Antibody replacements against a PilT domain protein

The antibody Fv studied here covers a mostly helical surface and an adjoining loop on a PilT domain protein from Actinomycetes. All structures and effects described are model predictions, and none has been checked by experiment.

Target sequence: MSGYVLDDLALSAGLAGTGSEHHRRELSRLLRGAIDGGPALDVPALCLAEATAARPAIAGHLADIIAVAPAGAIDICGLTRTGYLGTLRSHNPHLDWPASHAAMLALATGLPVLTVDSDRYGGVPVNVLSL

Starting Fv: VH: QVQLTESGPGLVAPSQSLSITCTVSGFSLTKYAVHWVRQPPGKGLEWLVVIRYDGDTRYNSALKSRLSISKDNSKSQVFLKMNSLQTDDTAMYYCARGSSFLYWGQGTTLTVSS VL: DIELTQSPATLSVTPGDSVSLSCRASQSALFFYHWYQQKSHESPRLLIKYVDELVSGIPSRFSGSGSGTDFTLSINSVETEDFGMYFCQQSHRLPTTFGGGTKLEIK

Modelled complex:
Amino acid sequence: MSGYVLDDLALSAGLAGTGSEHHRRELSRLLRGAIDGGPALDVPALCLAEATAARPAIAGHLADIIAVAPAGAIDICGLTRTGYLGTLRSHNPHLDWPASHAAMLALATGLPVLTVDSDRYGGVPVNVLSL
Amino acid sequence: QVQLTESGPGLVAPSQSLSITCTVSGFSLTKYAVHWVRQPPGKGLEWLVVIRYDGDTRYNSALKSRLSISKDNSKSQVFLKMNSLQTDDTAMYYCARGSSFLYWGQGTTLTVSS
Amino acid sequence: DIELTQSPATLSVTPGDSVSLSCRASQSALFFYHWYQQKSHESPRLLIKYVDELVSGIPSRFSGSGSGTDFTLSINSVETEDFGMYFCQQSHRLPTTFGGGTKLEIK
């Protein structure tokens, strides 16, 4: 397993100043790891949009980090299969759109989802890890 | 071995343009970003610009109107151009890789003298 | 832009002394702070990355610490080869920025 899907709750906790010192330290460790050739980070576009709506500075902060990262280290993953996304949410109505996007990417890639709410993805067969 | 080597003209008159080249080895420009950083004599370090693996660029806004960066992936070369040189552009110019810069070139001195 | 202020500007010490160099950021760069040594006529040399991670090949007498916006480079028992300039850097936001430096010199 060579990467993580980073959801909106993890982004907010680590970058927005609303999380604990632990969350800021752990997200920084993951970002530096990806920059230095460690496990890659996939950021679902809807998760970034959600986190940015709550705290506008997040998008700029992440963009600056990505601007200097090596290829494939940190990717913002766009919407490419919106029909499948809708079907996933229809079958899992507790998921909001950001969570549905993270779950879809995790299912497609086999990567675990990093979040601060490990119960968020209940009923979906994805690996979930706490930030 | 990761290596970066700068080359440039050394001495340039005011109002002229600079072109300096960073030649890299031990890594691919299609994988890693390369930065330019300068240091005036006896002074601190100033970041200028980065060119990303895919060709996207980000400039120090204070200098953006006078700078351009490009690269040739097949030749493993990154090119910095700076227009309208002034005497306070006199500095050592480095290329570097990373965001914490583990790898630096040896630098090339630019002197802008009238 | 995130401004980094280093203090003191100059430290005069005797070999064997232990010293601490300070770097303060105008706003948080999270944990994306790095320390460099630069000797006359040389490129900067990365010592510490990400606050406290010692770079491979750097002597263990160098260490980093800090939180928030206040960060410290410590040298335990300064050796003669340690004299030179020290810079901090933040890499969280572009433009990446450097402190003005601390000169470590022999007393």

Numbering runs sequentially along each chain, not by an antibody scheme. Antibody residues are marked heavy-chain or light-chain, and the starting Fv is the first lead.

1. Does heavy-chain Tyr53Val bind better or worse than the current lead? Result: Far worse; predicted binding drops sharply. The CDR-H2 tyrosine rests against target Pro70 and Ala71, and the variant cannot be placed reliably. A short, branched valine may not cover this loop as a ring does.

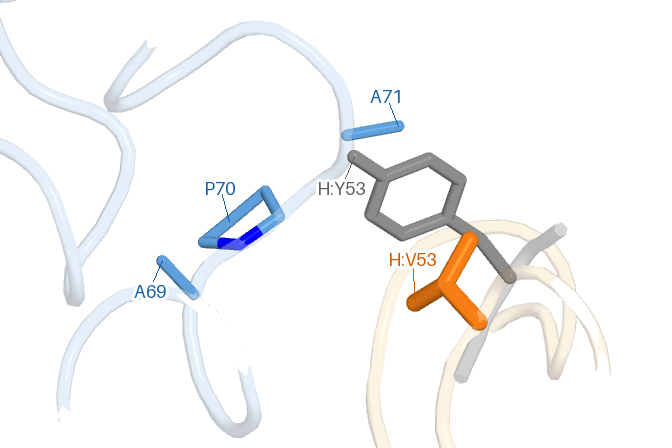
Heavy-chain Tyr53Val beside target Ala69, Pro70 and Ala71, with the old side chain gray, the new one orange and the target blue. Only one of the repeated predictions is pictured each time, with dashes for its possible hydrogen bonds; the text goes by what most predictions agree on, which may be fewer bonds.

2. Is the current lead a worse binder after light-chain Arg93His? Result: Yes, it is predicted to bind much worse. The CDR-L3 arginine forms a salt bridge with target Asp64 and a hydrogen bond with target His61. No dependable pose emerges, but histidine, shorter and mostly neutral, probably cannot keep the salt bridge.

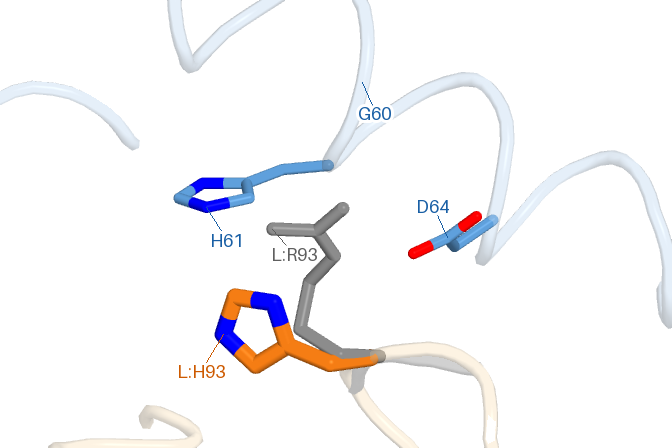
Light-chain Arg93His beside target Gly60, His61 and Asp64.

3. Light-chain Phe32Ser/Tyr50Glu/Leu94Phe: good idea or bad for binding? Result: Bad; computed binding falls steeply. In the lead, light-chain Phe32 touches target Ser28 and Leu31, light-chain Tyr50 lies against target Arg32, and light-chain Leu94 meets target Asp64. Removing two rings may cost packing, but the variant's placement is uncertain and no single replacement can be blamed.

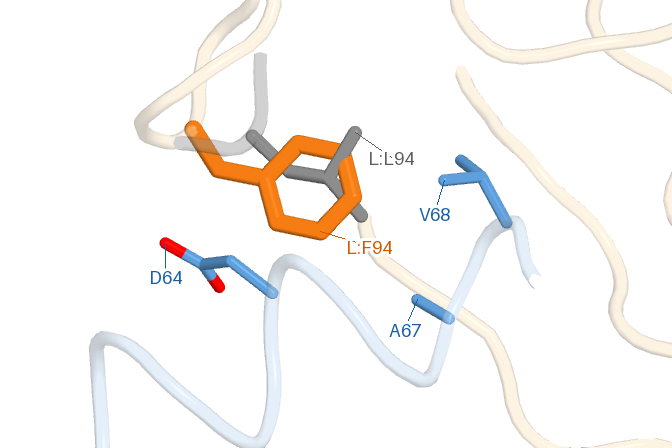
Light-chain Leu94Phe beside target Asp64, Ala67 and Val68.

4. Does heavy-chain Tyr53Phe with light-chain Glu53Asp/His92Tyr hold the target more firmly than the current lead? Result: No, far less firmly in the model. The original residues respectively cover target Pro70 and Ala71, pair with target Arg32, and hydrogen-bond to target His61. Even mild changes alter reach and hydrogen bonding, though without a trustworthy pose the cause stays open.

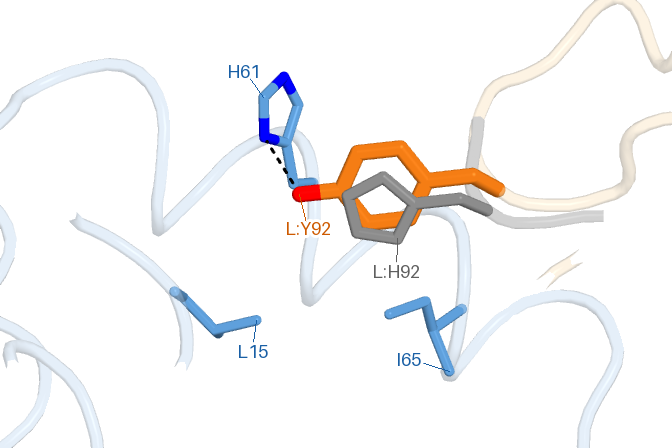
Light-chain His92Tyr beside target Leu15, His61 and Ile65.

5. Does heavy-chain Tyr32Ser bind better or worse than the current lead? Result: Worse, with a large predicted loss. This CDR-H1 tyrosine lies against target Pro70, and aromatic rings often pack well with proline. Serine likely gives up that contact, although its own position is unresolved.

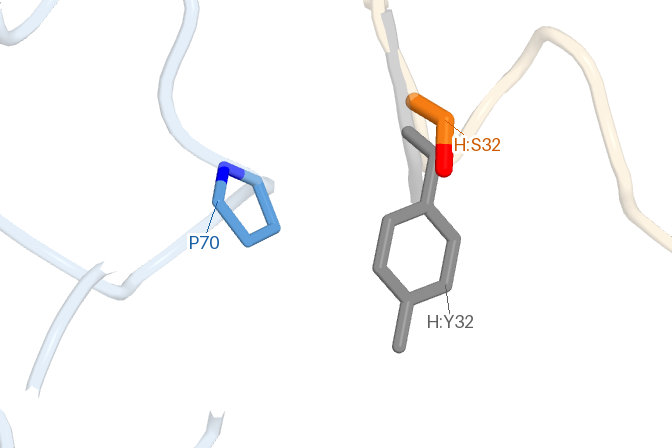
Heavy-chain Tyr32Ser beside target Pro70.

6. Is the current lead a worse binder after heavy-chain Tyr53Asp? Result: Yes, modelled binding is far weaker. No clear binding arrangement emerges. Target Pro70 and Ala71, which the tyrosine covers, have nonpolar side chains that presumably offer a short, charged aspartate little in exchange for shedding water.

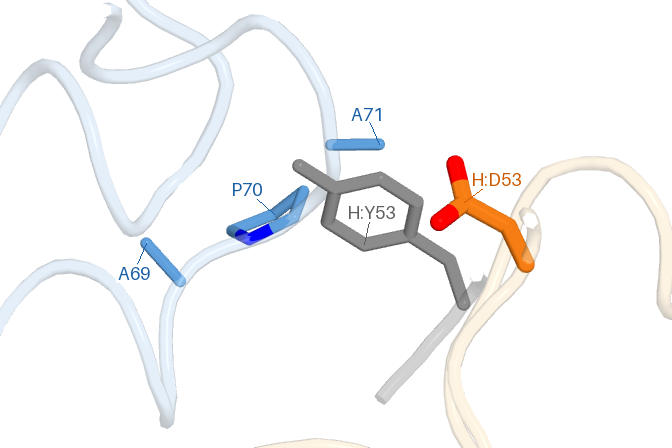
Heavy-chain Tyr53Asp beside target Ala69, Pro70 and Ala71.

7. Heavy-chain His35Tyr: good idea or bad? Result: Bad; expected affinity drops greatly. The CDR-H1 histidine touches target Val68. The larger tyrosine may crowd this spot, but the complex is too uncertain to show it. The starting Fv remains the current lead.

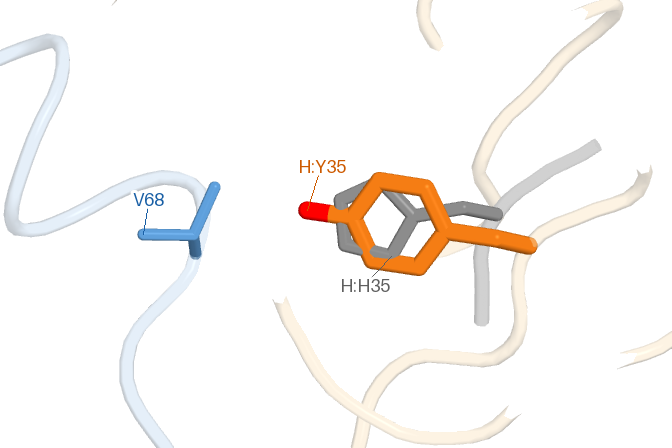
Heavy-chain His35Tyr beside target Val68.

8. Does heavy-chain Ser99Ala hold the target more firmly than the current lead? Result: Yes, more firmly by prediction. Both serine and alanine at this CDR-H3 position contact target Val68. Dropping the hydroxyl plausibly suits that nonpolar neighbor while keeping the side chain small. This variant becomes the current lead.

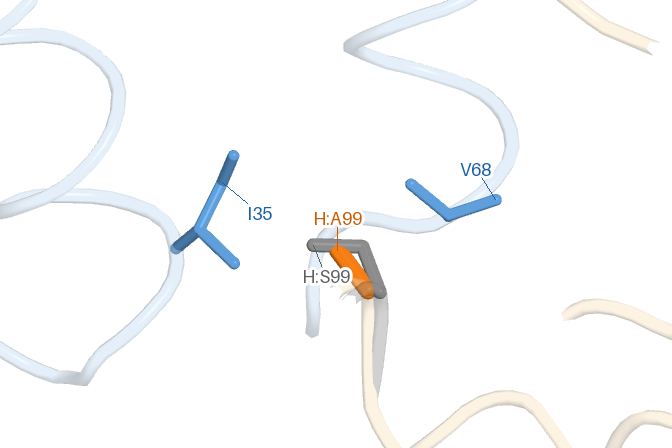
Heavy-chain Ser99Ala beside target Ile35 and Val68.

9. Does heavy-chain Tyr53His with light-chain Leu30Phe/His92Asn bind better or worse than the current lead? Result: Better; predicted binding improves. Light-chain Leu30 in CDR-L1 only grazes the target, whereas phenylalanine settles against target Leu15, Arg24 and His61. Light-chain Asn92 keeps the hydrogen bond to target His61, and heavy-chain His53 keeps contact with target Ala71 but not Pro70. Elsewhere, heavy-chain Arg52 gains a hydrogen bond to the backbone of target Ala67, while light-chain Arg93 loses its bond to target His61. The added packing may help, but no replacement is tested alone. All three carry forward.

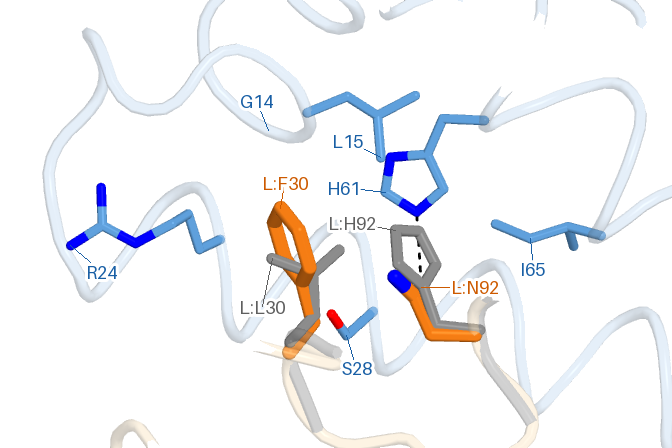
Light-chain Leu30Phe/His92Asn beside target Leu15, Arg24, Ser28, His61 and Ile65.

10. Is the current lead a worse binder after heavy-chain Tyr32Ile with light-chain Phe31Met? Result: Yes, it is computed to bind far worse. The tyrosine covers target Pro70, and the phenylalanine lies along target Arg24, Arg25 and Ser28. Both replacements are hydrophobic, so flat ring shape may matter at one site or both, though no reliable pose confirms this.

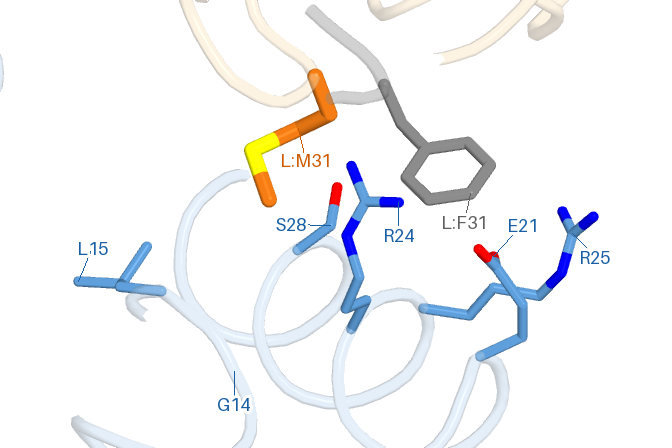
Light-chain Phe31Met beside target Glu21, Arg24, Arg25 and Ser28.

11. Heavy-chain Ser100Tyr with light-chain Ser91Gly: good idea or bad? Result: Good; predicted affinity rises. Neither serine has a lasting target contact, nor does the glycine, but the new CDR-H3 tyrosine rests on target Asp36 and hydrogen-bonds to it. Light-chain Phe30 takes over contact with target Ser28 from light-chain Phe32, which now reaches target Ile65. The tyrosine's reach is a plausible cause, though glycine could also help by letting CDR-L3 adjust. Both join the current lead.

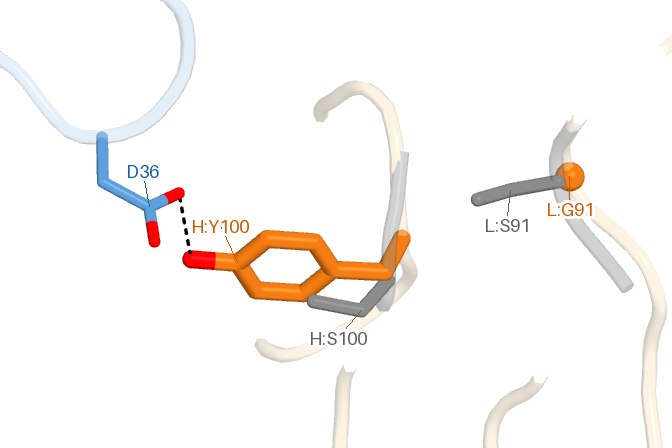
Heavy-chain Ser100Tyr and light-chain Ser91Gly, shown with target Asp36.

12. Does light-chain Asn92Phe/Leu94Asp hold the target more firmly than the current lead? Result: No, the modelled hold is much weaker. Phenylalanine trades the hydrogen bond with target His61 for packing against target Asp64 and Ile65. Aspartate loses the leucine's packing and backbone hydrogen bond with target Asp64, perhaps because the two acids repel. The salt bridge from heavy-chain Arg58 to that residue also disappears, and new packing by light-chain Phe31 and Phe32 apparently cannot compensate.

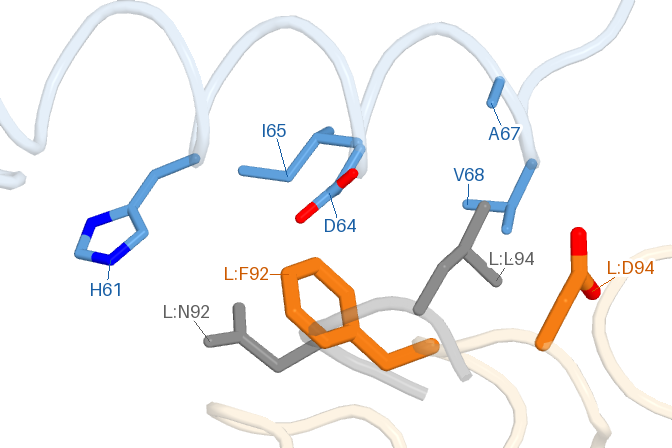
Light-chain Asn92Phe/Leu94Asp beside target His61, Asp64, Ile65, Ala67 and Val68.

13. Does heavy-chain Phe101Met with light-chain Asn92His bind better or worse than the current lead? Result: Worse; predicted binding falls a long way. The restored histidine still hydrogen-bonds to target His61 and also touches target Ile65, while neither residue at heavy-chain 101 steadily meets the target. Light-chain Phe30 loses target Ser28, and light-chain Tyr50 loses a backbone hydrogen bond with target Arg32. These modest shifts do not readily explain so large a drop; heavy-chain Phe101 may support the shape of CDR-H3.

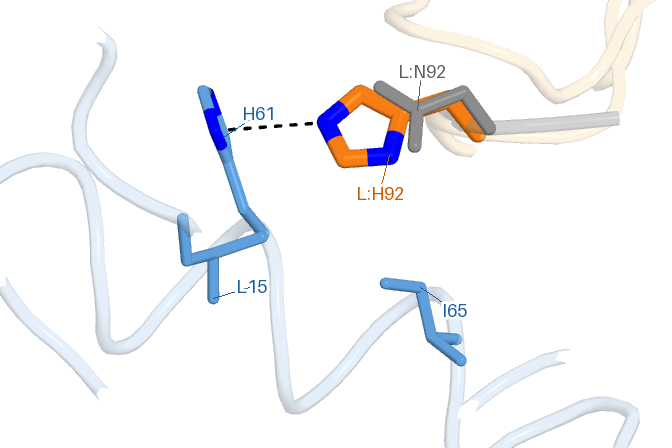
Light-chain Asn92His beside target Leu15, His61 and Ile65.

14. Is the current lead a worse binder after heavy-chain Lys31Gln with light-chain Arg93Lys? Result: Yes, it is expected to bind much worse. Glutamine keeps the backbone-to-backbone hydrogen bond with target Ala71 but loses a second bond there and the contact with target Pro70. Light-chain Lys93 only brushes target Asp64, giving up the arginine's salt bridge and its packing against target His61. Light-chain Tyr50 again loses its bond with target Arg32. Positive charge alone seems unable to preserve the arginine's contacts, though either replacement could drive the loss.

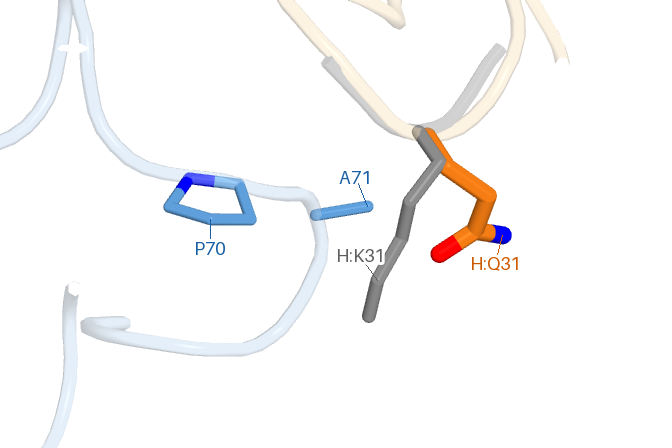
Heavy-chain Lys31Gln beside target Pro70 and Ala71.

The best design is variant 11, carrying heavy-chain Tyr53His/Ser99Ala/Ser100Tyr and light-chain Leu30Phe/Ser91Gly/His92Asn. It is predicted to bind far better than the starting Fv, with a confidently modelled interface.

Final Fv: VH: QVQLTESGPGLVAPSQSLSITCTVSGFSLTKYAVHWVRQPPGKGLEWLVVIRHDGDTRYNSALKSRLSISKDNSKSQVFLKMNSLQTDDTAMYYCARGAYFLYWGQGTTLTVSS VL: DIELTQSPATLSVTPGDSVSLSCRASQSAFFFYHWYQQKSHESPRLLIKYVDELVSGIPSRFSGSGSGTDFTLSINSVETEDFGMYFCQQGNRLPTTFGGGTKLEIK

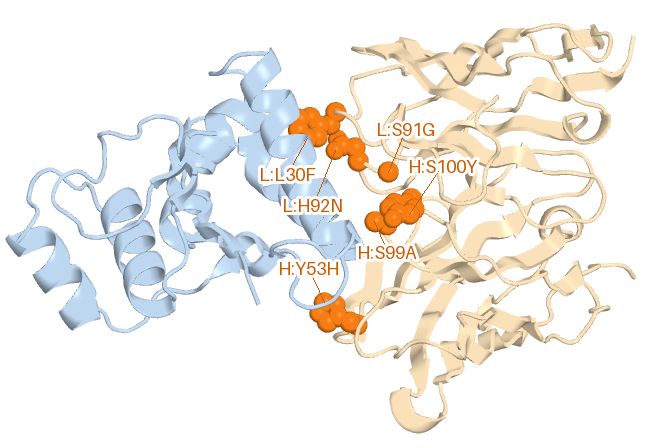
The whole final complex, with the target pale blue, the antibody pale orange and side chains that differ from the start as orange spheres.

Along the target's helices, the predictions favor broad aromatic cover: phenylalanines at light-chain 30, 31 and 32 spread over target Leu15, Arg24, Ser28, Leu31 and Ile65. They favor a small, nonpolar alanine at heavy-chain 99 against target Ile35 and Val68, the only gain traced to one replacement, with histidine kept at heavy-chain 35. At the target's Pro70 and Ala71, they favor heavy-chain Lys31 and rings at heavy-chain 32 and 53.

The target's polar residues have matched partners in the favored design. Target Asp64 pairs with light-chain Arg93 and heavy-chain Arg58, beside light-chain Leu94. Target His61 hydrogen-bonds to light-chain Asn92, and target Asp36 meets heavy-chain Tyr100 and light-chain Lys49 and Tyr50.

The predictions argue against valine or aspartate at heavy-chain 53, serine at heavy-chain 32, tyrosine at heavy-chain 35 and histidine at light-chain 93. Less certainly, because the replacements come in groups, they discourage removing the light-chain aromatics or heavy-chain Phe101, and placing a large ring at light-chain 92, lysine at light-chain 93 or an acid at light-chain 94.